A surface that mixes charged side chains with aromatic rings poses an awkward chemical problem: a binder must cover the oily parts without stranding the charges away from water. Our site, on the 3-isopropylmalate dehydratase small subunit, was such a surface, and our binder was a 91-residue miniprotein. All structures and binding outcomes here were computed, and none was measured.

The target sequence: MEKFTTLTGIAAPLAMENVDTDMIIPKQFLKTIKRTGLGAGLFYEHRFDEQGEEIADFVLNRALYNGAKILVTGGNFGCGSSREHAPWALLDFGIRCIIAPSFADIFHNNCFKNGILPVTLPREDVDRLMEGAERGANTTLTVDLEAQTITGASSDGGDGGSISFHIDPFNKQCLLEGHDDIALTLKREDKIAGFEAGQKQDQPWQWTGQTQEGGT

The starting binder: SNLTPEERAKYESMERHLTRFKEIRRVFSDVLRNMGPRLTNEDLEDIIEFLEKPTRKMKERFLGLGYPELFEEIRKMEELIRAMKRELAGR

Predicted complex (target, then binder):
Amino acid sequence: MEKFTTLTGIAAPLAMENVDTDMIIPKQFLKTIKRTGLGAGLFYEHRFDEQGEEIADFVLNRALYNGAKILVTGGNFGCGSSREHAPWALLDFGIRCIIAPSFADIFHNNCFKNGILPVTLPREDVDRLMEGAERGANTTLTVDLEAQTITGASSDGGDGGSISFHIDPFNKQCLLEGHDDIALTLKREDKIAGFEAGQKQDQPWQWTGQTQEGGT
Amino acid sequence: SNLTPEERAKYESMERHLTRFKEIRRVFSDVLRNMGPRLTNEDLEDIIEFLEKPTRKMKERFLGLGYPELFEEIRKMEELIRAMKRELAGR
Repeated sequence: MEKFTTLTGIAAPLAMENVDTDMIIPKQFLKTIKRTGLGAGLFYEHRFDEQGEEIADFVLNRALYNGAKILVTGGNFGCGSSREHAPWALLDFGIRCIIAPSFADIFHNNCFKNGILPVTLPREDVDRLMEGAERGANTTLTVDLEAQTITGASSDGGDGGSISFHIDPFNKQCLLEGHDDIALTLKREDKIAGFEAGQKQDQPWQWTGQTQEGGT
Repeated sequence: SNLTPEERAKYESMERHLTRFKEIRRVFSDVLRNMGPRLTNEDLEDIIEFLEKPTRKMKERFLGLGYPELFEEIRKMEELIRAMKRELAGR
């Protein structure tokens, strides 16, 4: 899985609430077991009409947002059925970061497993980023995962202020190091084992001679 | 080239559509190959309908340009659709 450290890219403003996984990837694509090519199906029914033409005013079809790596979007993103195909389609299309007021829980967790950074911000901060991206002059953001900051020309036009965001330390390390689910599970087991070893040292009479279990 | 601006715009539009068309064909070729016996009749019907509309529109809009790769890709997509219909009919 590709590491996430610092991402500088075009932010596309997707001003929609309750974007569900059927909107993100149509049901026909759920029969694939491979990730490759799923980007062709990303938001298919919003990107293309019944004639197969691009719907010109859909944000991902606009030239200004060509090659977008970041979505700025509404609340409860990724709701509906739990599907890893939605993160797969986003990643294959080139989206590495999603900024929203909230995410559906299962989709949020699936993002980390697939190397997509979901950033939850207060709605007023999302609205500022959305407005900046919509103005067209401020479409580029820099997301620094190490520093946990978002900066760019699309911020309020002030001194280049930054927005801080929170991320669970375990998920942050997962993205920084590019670990998949199996690697994440093994790292958690190692931390638990280290904690248990520390407990044994703090209670030596209970743990003395772990290799010589005295049953004390 | 000898193309008018209008003709160039149509060729560029065709090339973008063709790129997407090829990727969708590859995706669903893999689905049939890997999942064919496990697809339900509804799955096959849904996929066939999903593929047929854009294929018809590609033909109507761009086939007259005489672009050999477009003709070949339409033929390949139609073969895929026929293969899916044969899978459905064999049930």

## Met35Tyr

The first variant replaced Met35, in the binder's first helix, with tyrosine. The starting design had no reliable placement on the target, so methionine's partners were unknown. Predicted binding was reduced. The variant's placement was also uncertain, leaving no structural explanation.

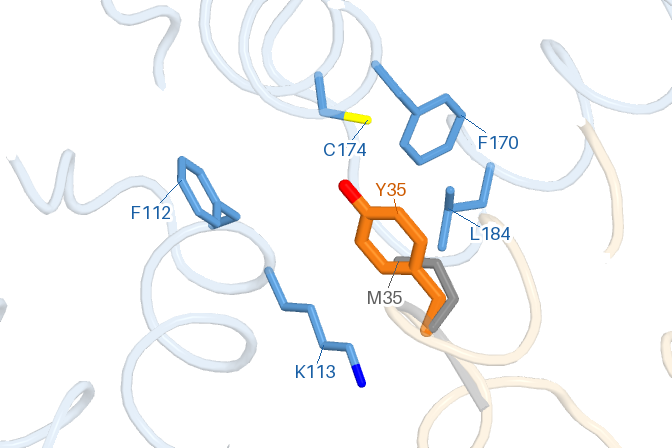
Met35Tyr, with the old binder overlaid on the new pose, the old side chain gray, the new one orange, and target residues including Phe112 and Phe170 blue. Dashes in these pictures mark polar contacts in a single prediction; the text counts only contacts that most of the models share.

## Asn34Glu

Next door, Asn34, also without assignable contacts, became glutamate. The calculation strongly favored this mutation, and it was carried forward. Glu34 lay against the target's Lys34 and formed a salt bridge, suggesting that charge attraction helped settle the binder in place.

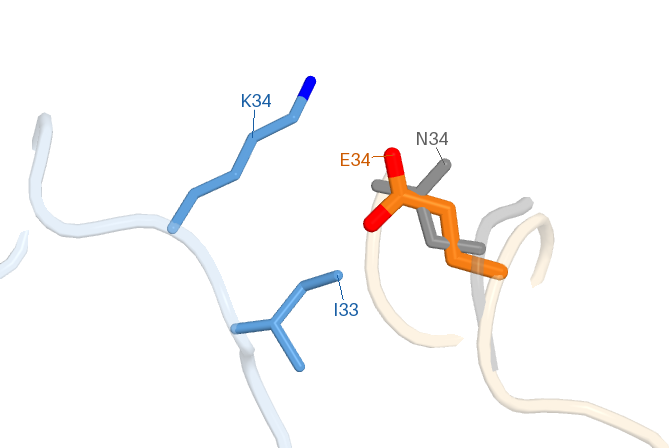
Asn34Glu beside target Ile33 and Lys34.

## Glu34Ile and Met35Ser

That salt-bridging glutamate became isoleucine, while Met35, which grazed target Lys31 and Ile33, became serine. Predicted affinity was much lower, and the binder could no longer be placed reliably. Losing the negative charge was a plausible cause, although the serine may have contributed.

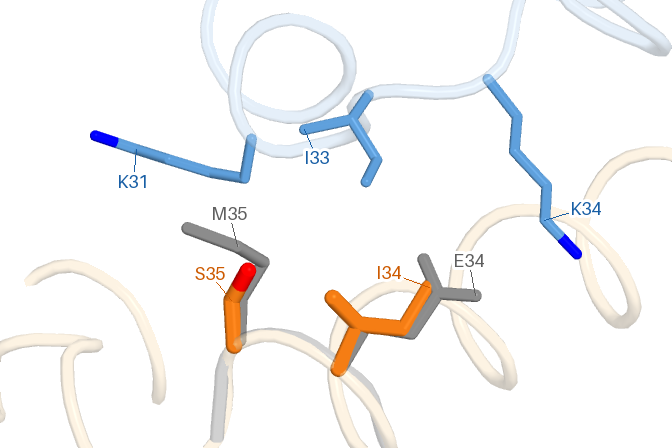
Glu34Ile and Met35Ser, overlaid on the earlier pose, with target Lys31, Ile33 and Lys34.

## Lys57Leu

In the binder's second helix, Lys57 rested against target Gln51 and Glu53. Leucine in its place was strongly disfavored by the calculation. No dependable arrangement emerged, perhaps because a shorter, branched side chain fitted that polar loop poorly.

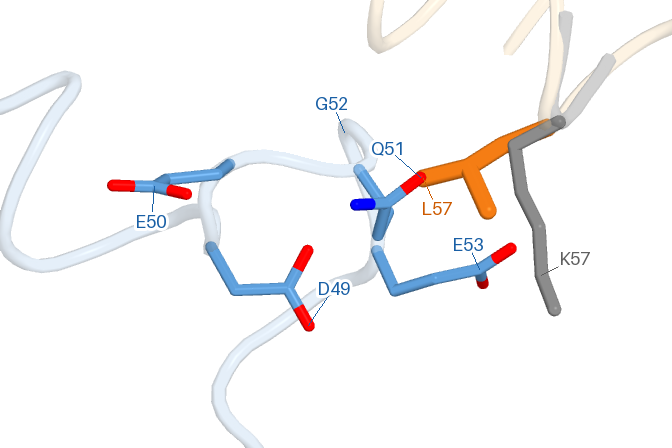
Lys57Leu, overlaid on the earlier pose, by the target loop from Asp49 to Glu53.

## Arg20Gln and Lys57Phe

The same lysine next became phenylalanine, while Arg20, which reached from the first helix to target Phe48, became glutamine. Predicted binding improved, and both mutations were kept.

Gln20 touched target Ala40 and Phe48, and hydrogen-bonded to the target's Arg47 and Ala40 backbone. Phe57 spread across target Gln51, Gly52 and Glu53. Elsewhere, binder His17 gained contact with target Glu54, including a hydrogen bond to its backbone. Binder Lys53 lost its salt bridge to target Glu50, and binder Pro54 left target Gln51 and Gly52. The new hydrogen bonds or the broad ring could have helped, but neither mutation was tested alone.

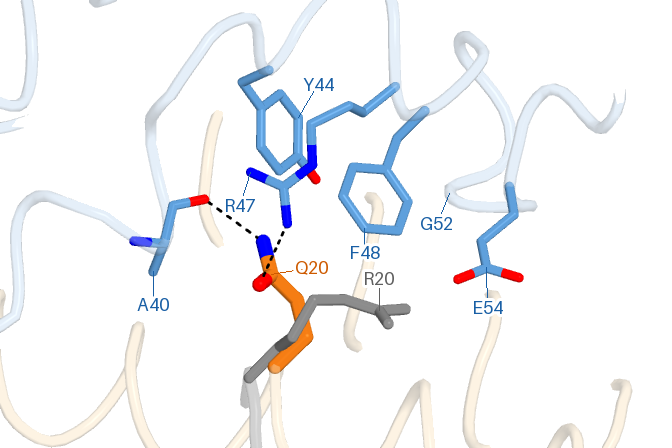
Arg20Gln among target residues including Ala40, Arg47 and Phe48.

## Glu23Lys

Glu23, in the first helix, only brushed target Ala40. Reversing its charge with lysine was predicted to be helpful, and this became the best design so far. Lys23 settled against that alanine, and binder Ile24 gained contacts with target Phe29 and Ala40. Lysine's longer hydrocarbon stem may have let the helix seat more snugly.

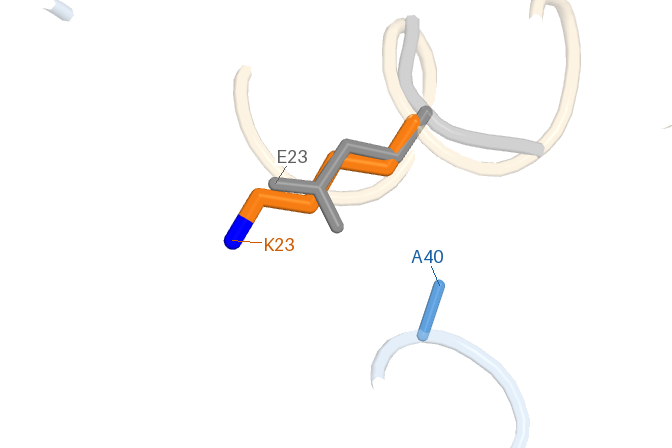
Glu23Lys next to target Ala40.

## Phe50Tyr

Phe50, in the second helix, nestled against target Gln28, Phe29 and Tyr44. Tyrosine added a hydroxyl to its ring. Predicted binding fell sharply, and no trustworthy pose remained. The largely aromatic patch may have offered that hydroxyl neither room nor a suitable hydrogen-bonding partner.

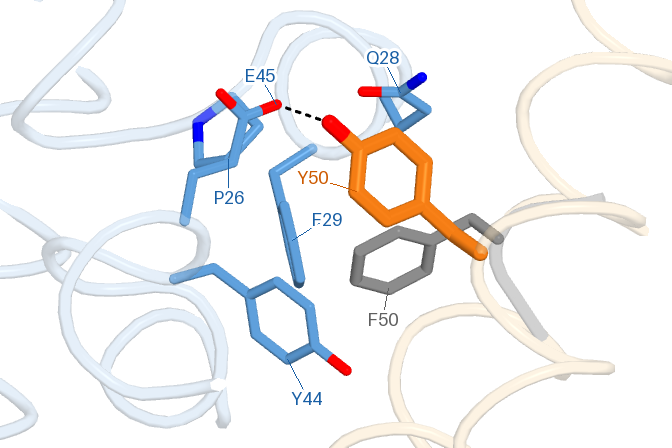
Phe50Tyr with target residues including Gln28, Phe29 and Tyr44.

## Leu39Gln

Leu39, in the loop between the binder's first two helices, leaned on target Lys31. Changing it to glutamine was predicted to be very harmful. Gln39 still touched that lysine, but binder Ile24 lost target Phe29 and Ala40. A polar side chain in this loop may have disturbed how the helices sat.

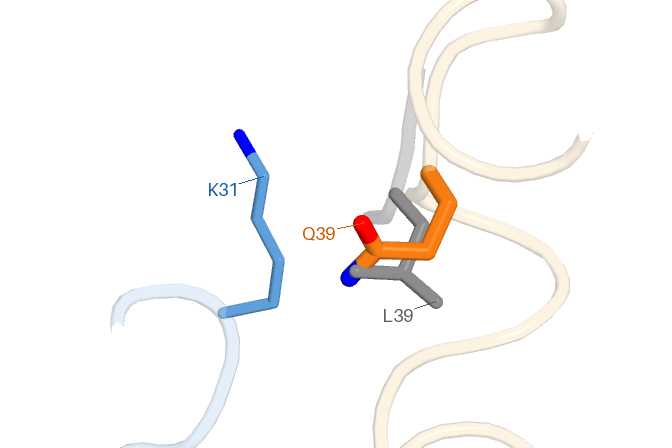
Leu39Gln beside target Lys31.

## Asp43Leu and Phe57Ala

In the second helix, leucine replaced Asp43, a salt-bridge partner of target Lys31, and alanine replaced Phe57, which covered target Gln51 through Glu53. The calculation strongly disfavored the pair and found no convincing placement. Both a charge and a broad contact surface had gone, and their effects could not be separated.

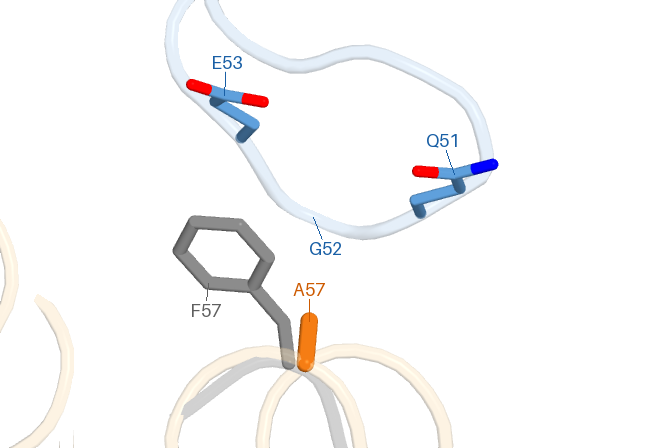
Phe57Ala, overlaid on the earlier pose, with target Gln51, Gly52 and Glu53.

## Arg33Lys and Phe50Leu

Arg33, in the first helix near the likewise positive target Lys34, became lysine. Phe50, against target Gln28, Phe29 and Tyr44, became leucine. Predicted affinity was far lower, and the pose became uncertain. Since lysine preserved the charge, the lost ring seemed the likelier cause, though this variant could not establish that.

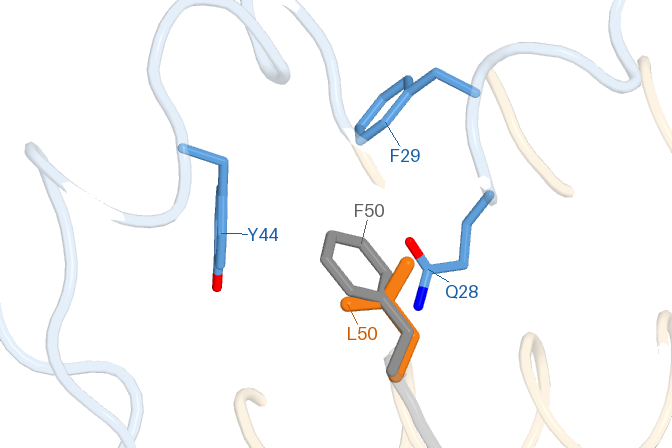
Phe50Leu, overlaid on the earlier pose, with target Gln28, Phe29 and Tyr44.

## Asp43Trp

Asp43, paired with target Lys31, was now mutated alone, to tryptophan. Predicted binding was greatly reduced, with no reliable interface to inspect. Tryptophan could not make the salt bridge, and its bulk may also have crowded the target helix.

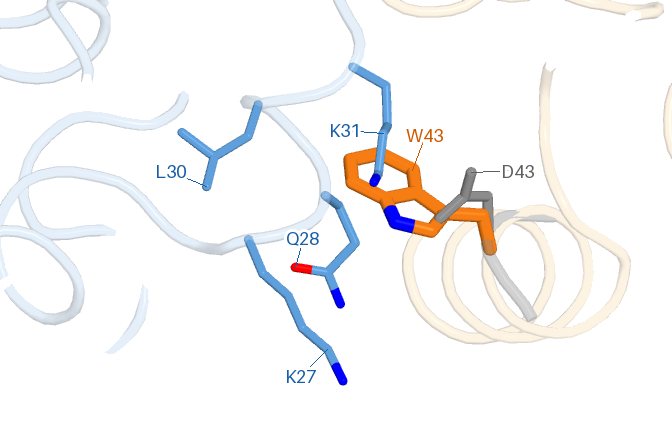
Asp43Trp, overlaid on the earlier pose, with target Lys27, Gln28, Leu30 and Lys31.

## Met35Glu

Met35, in glancing contact with target Lys31 and Ile33, became glutamate. Predicted binding was essentially unchanged, so methionine stayed. Glu35 skimmed the same residues, probably too lightly for its charge to matter.

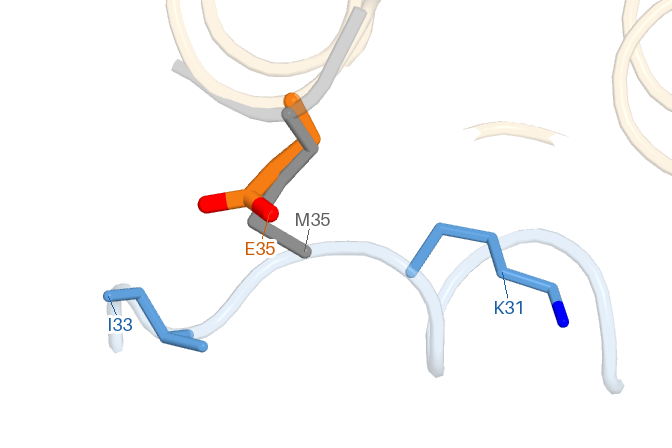
Met35Glu near target Lys31 and Ile33.

## Ile47Met

Ile47, in the second helix, sat against target Gln28. Methionine there was predicted to be harmless, but offered no clear gain and was not kept. It touched target Lys31 instead, apparently trading one contact for another of similar worth.

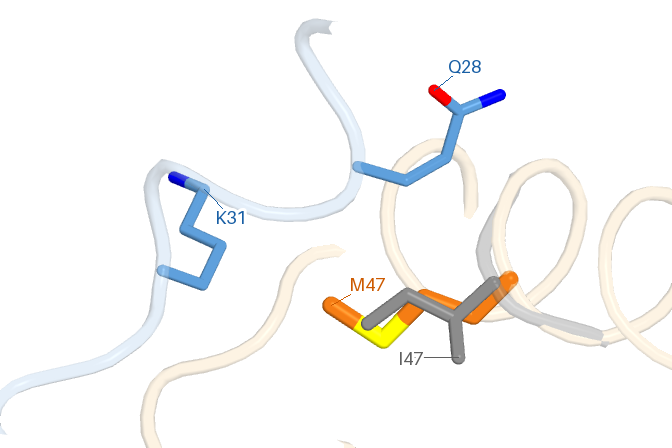
Ile47Met with target Gln28 and Lys31.

## Glu34Asp

Glu34, salt-bridged to target Lys34, was shortened to aspartate. Predicted affinity stayed about level, and glutamate was retained. Asp34 only grazed target Ile33 and Lys34, without the bridge. Set beside the asparagine comparison, this suggested that a nearby negative charge mattered more than an exact pairing.

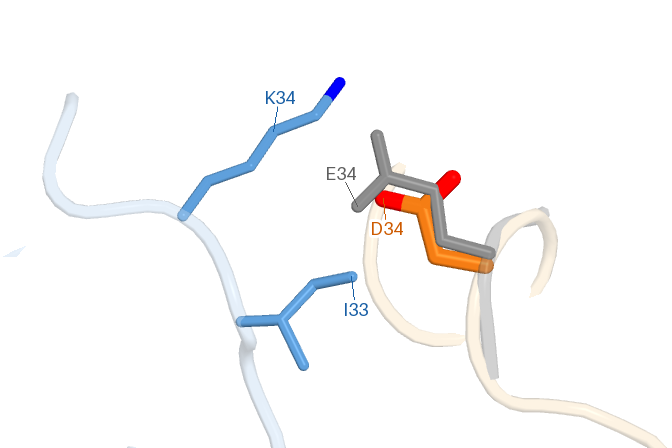
Glu34Asp beside target Ile33 and Lys34.

## Arg38Glu

Arg38, at the end of the first helix, had no lasting contact with the target. Its mutation to glutamate was heavily disfavored by the calculation, and the binder lost its defined placement. Direct contacts did not explain this, though the reversal may have upset charge interactions within the binder.

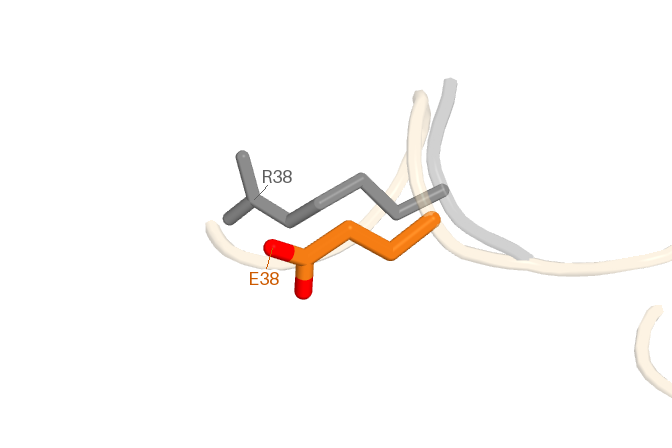
Arg38Glu, overlaid on the earlier pose, with no target residue near enough to draw.

## Lys22Thr

Lys22, another first-helix residue without a consistent target partner, became threonine. Predicted binding was reduced. Thr22 found no partner either, and neighboring Lys23 lost target Ala40. Threonine branches close to the backbone and suits helices poorly, which may have unsettled this stretch.

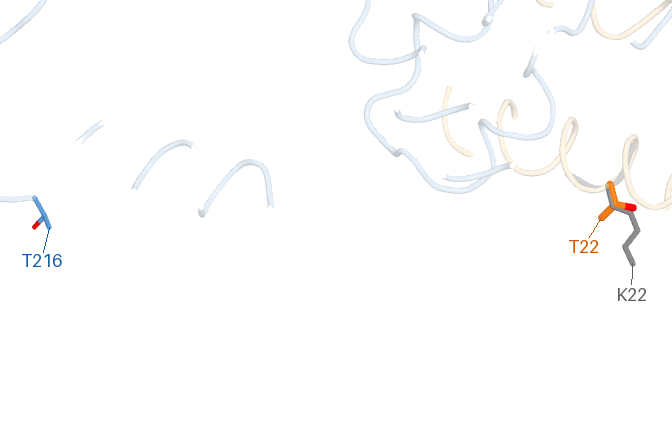
Lys22Thr with target Thr216.

## Lys53Asn

In the best design so far, Lys53 of the second helix again formed a salt bridge with target Glu50. Asparagine in its place was predicted to be harmful. Asn53 touched that glutamate and hydrogen-bonded to its backbone, while binder Gln20 lost its hydrogen bond to target Arg47. The neutral contact apparently did not make up for these losses.

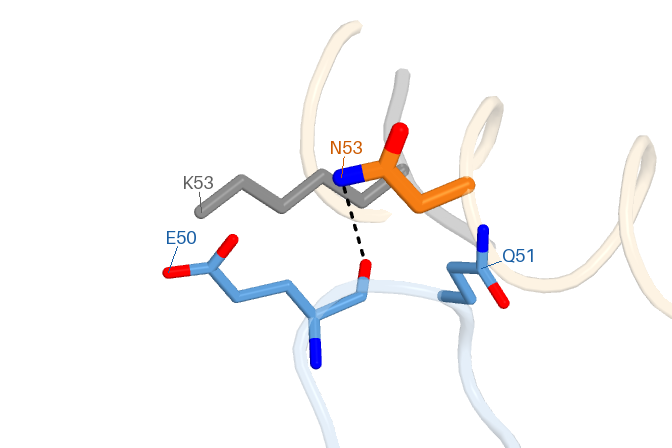
Lys53Asn near target Glu50 and Gln51.

## Asp43Glu

Asp43, salt-bridged to target Lys31, was lengthened to glutamate. Predicted affinity was lower. Glu43 kept both the contact and the bridge, so the contacts offered no explanation. The longer, more flexible chain may simply have been harder to hold in position.

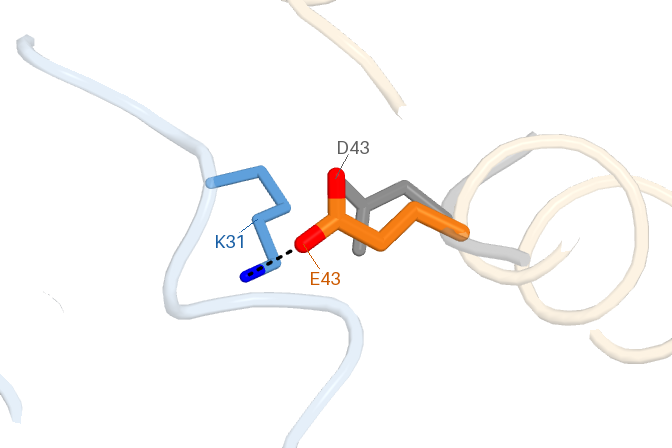
Asp43Glu beside target Lys31.

## The design and its target

The best design overall carried Arg20Gln, Glu23Lys, Asn34Glu and Lys57Phe. The calculation strongly favored it over the start and gave it a well-defined interface.

Its sequence: SNLTPEERAKYESMERHLTQFKKIRRVFSDVLREMGPRLTNEDLEDIIEFLEKPTRFMKERFLGLGYPELFEEIRKMEELIRAMKRELAGR

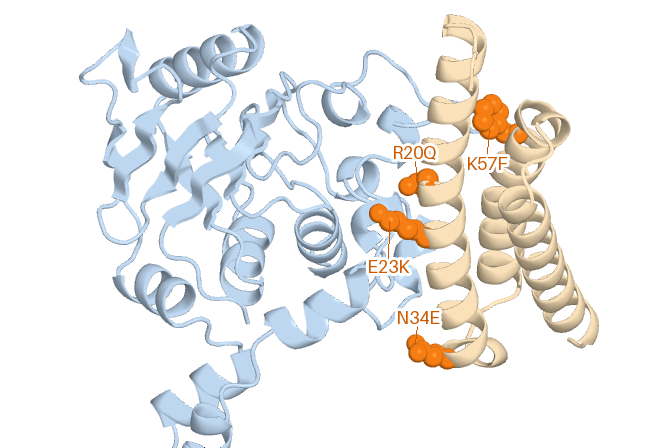
The whole final complex, with the target pale blue, the binder pale orange, and side chains that differ from the start as orange spheres.

The predictions favored a nonpolar center bordered by complementary charges. The binder's Ile24, Val27, Phe28 and Phe50 gathered around target Phe29, and position 50 did best with an unmodified phenyl ring. Binder Glu34, Asp43 and Asp46 met target Lys34, Lys31 and Lys27, respectively. Either acid served at position 34, whereas 43 preferred aspartate. Binder Arg16 and Lys53 answered the target's acidic Glu54 and Glu50. Among these binder positions, 16, 24, 27, 28 and 46 were never varied, so their roles rested on the modelled structure alone.

The calculation also favored the binder's Lys23 against target Ala40, its nonpolar Leu39 against target Lys31, and its hydrogen-bonding Gln20 together with aromatic Phe57. It tolerated glutamate at binder position 35 and methionine at 47. The predictions argued against removing the charges at 34, 43 or 53, adding polarity at 39 or 50, and placing tyrosine at 35 or leucine at 57. They also favored keeping the binder's Lys22 and Arg38, a reminder that a residue without a steady partner on the target is not necessarily free to change.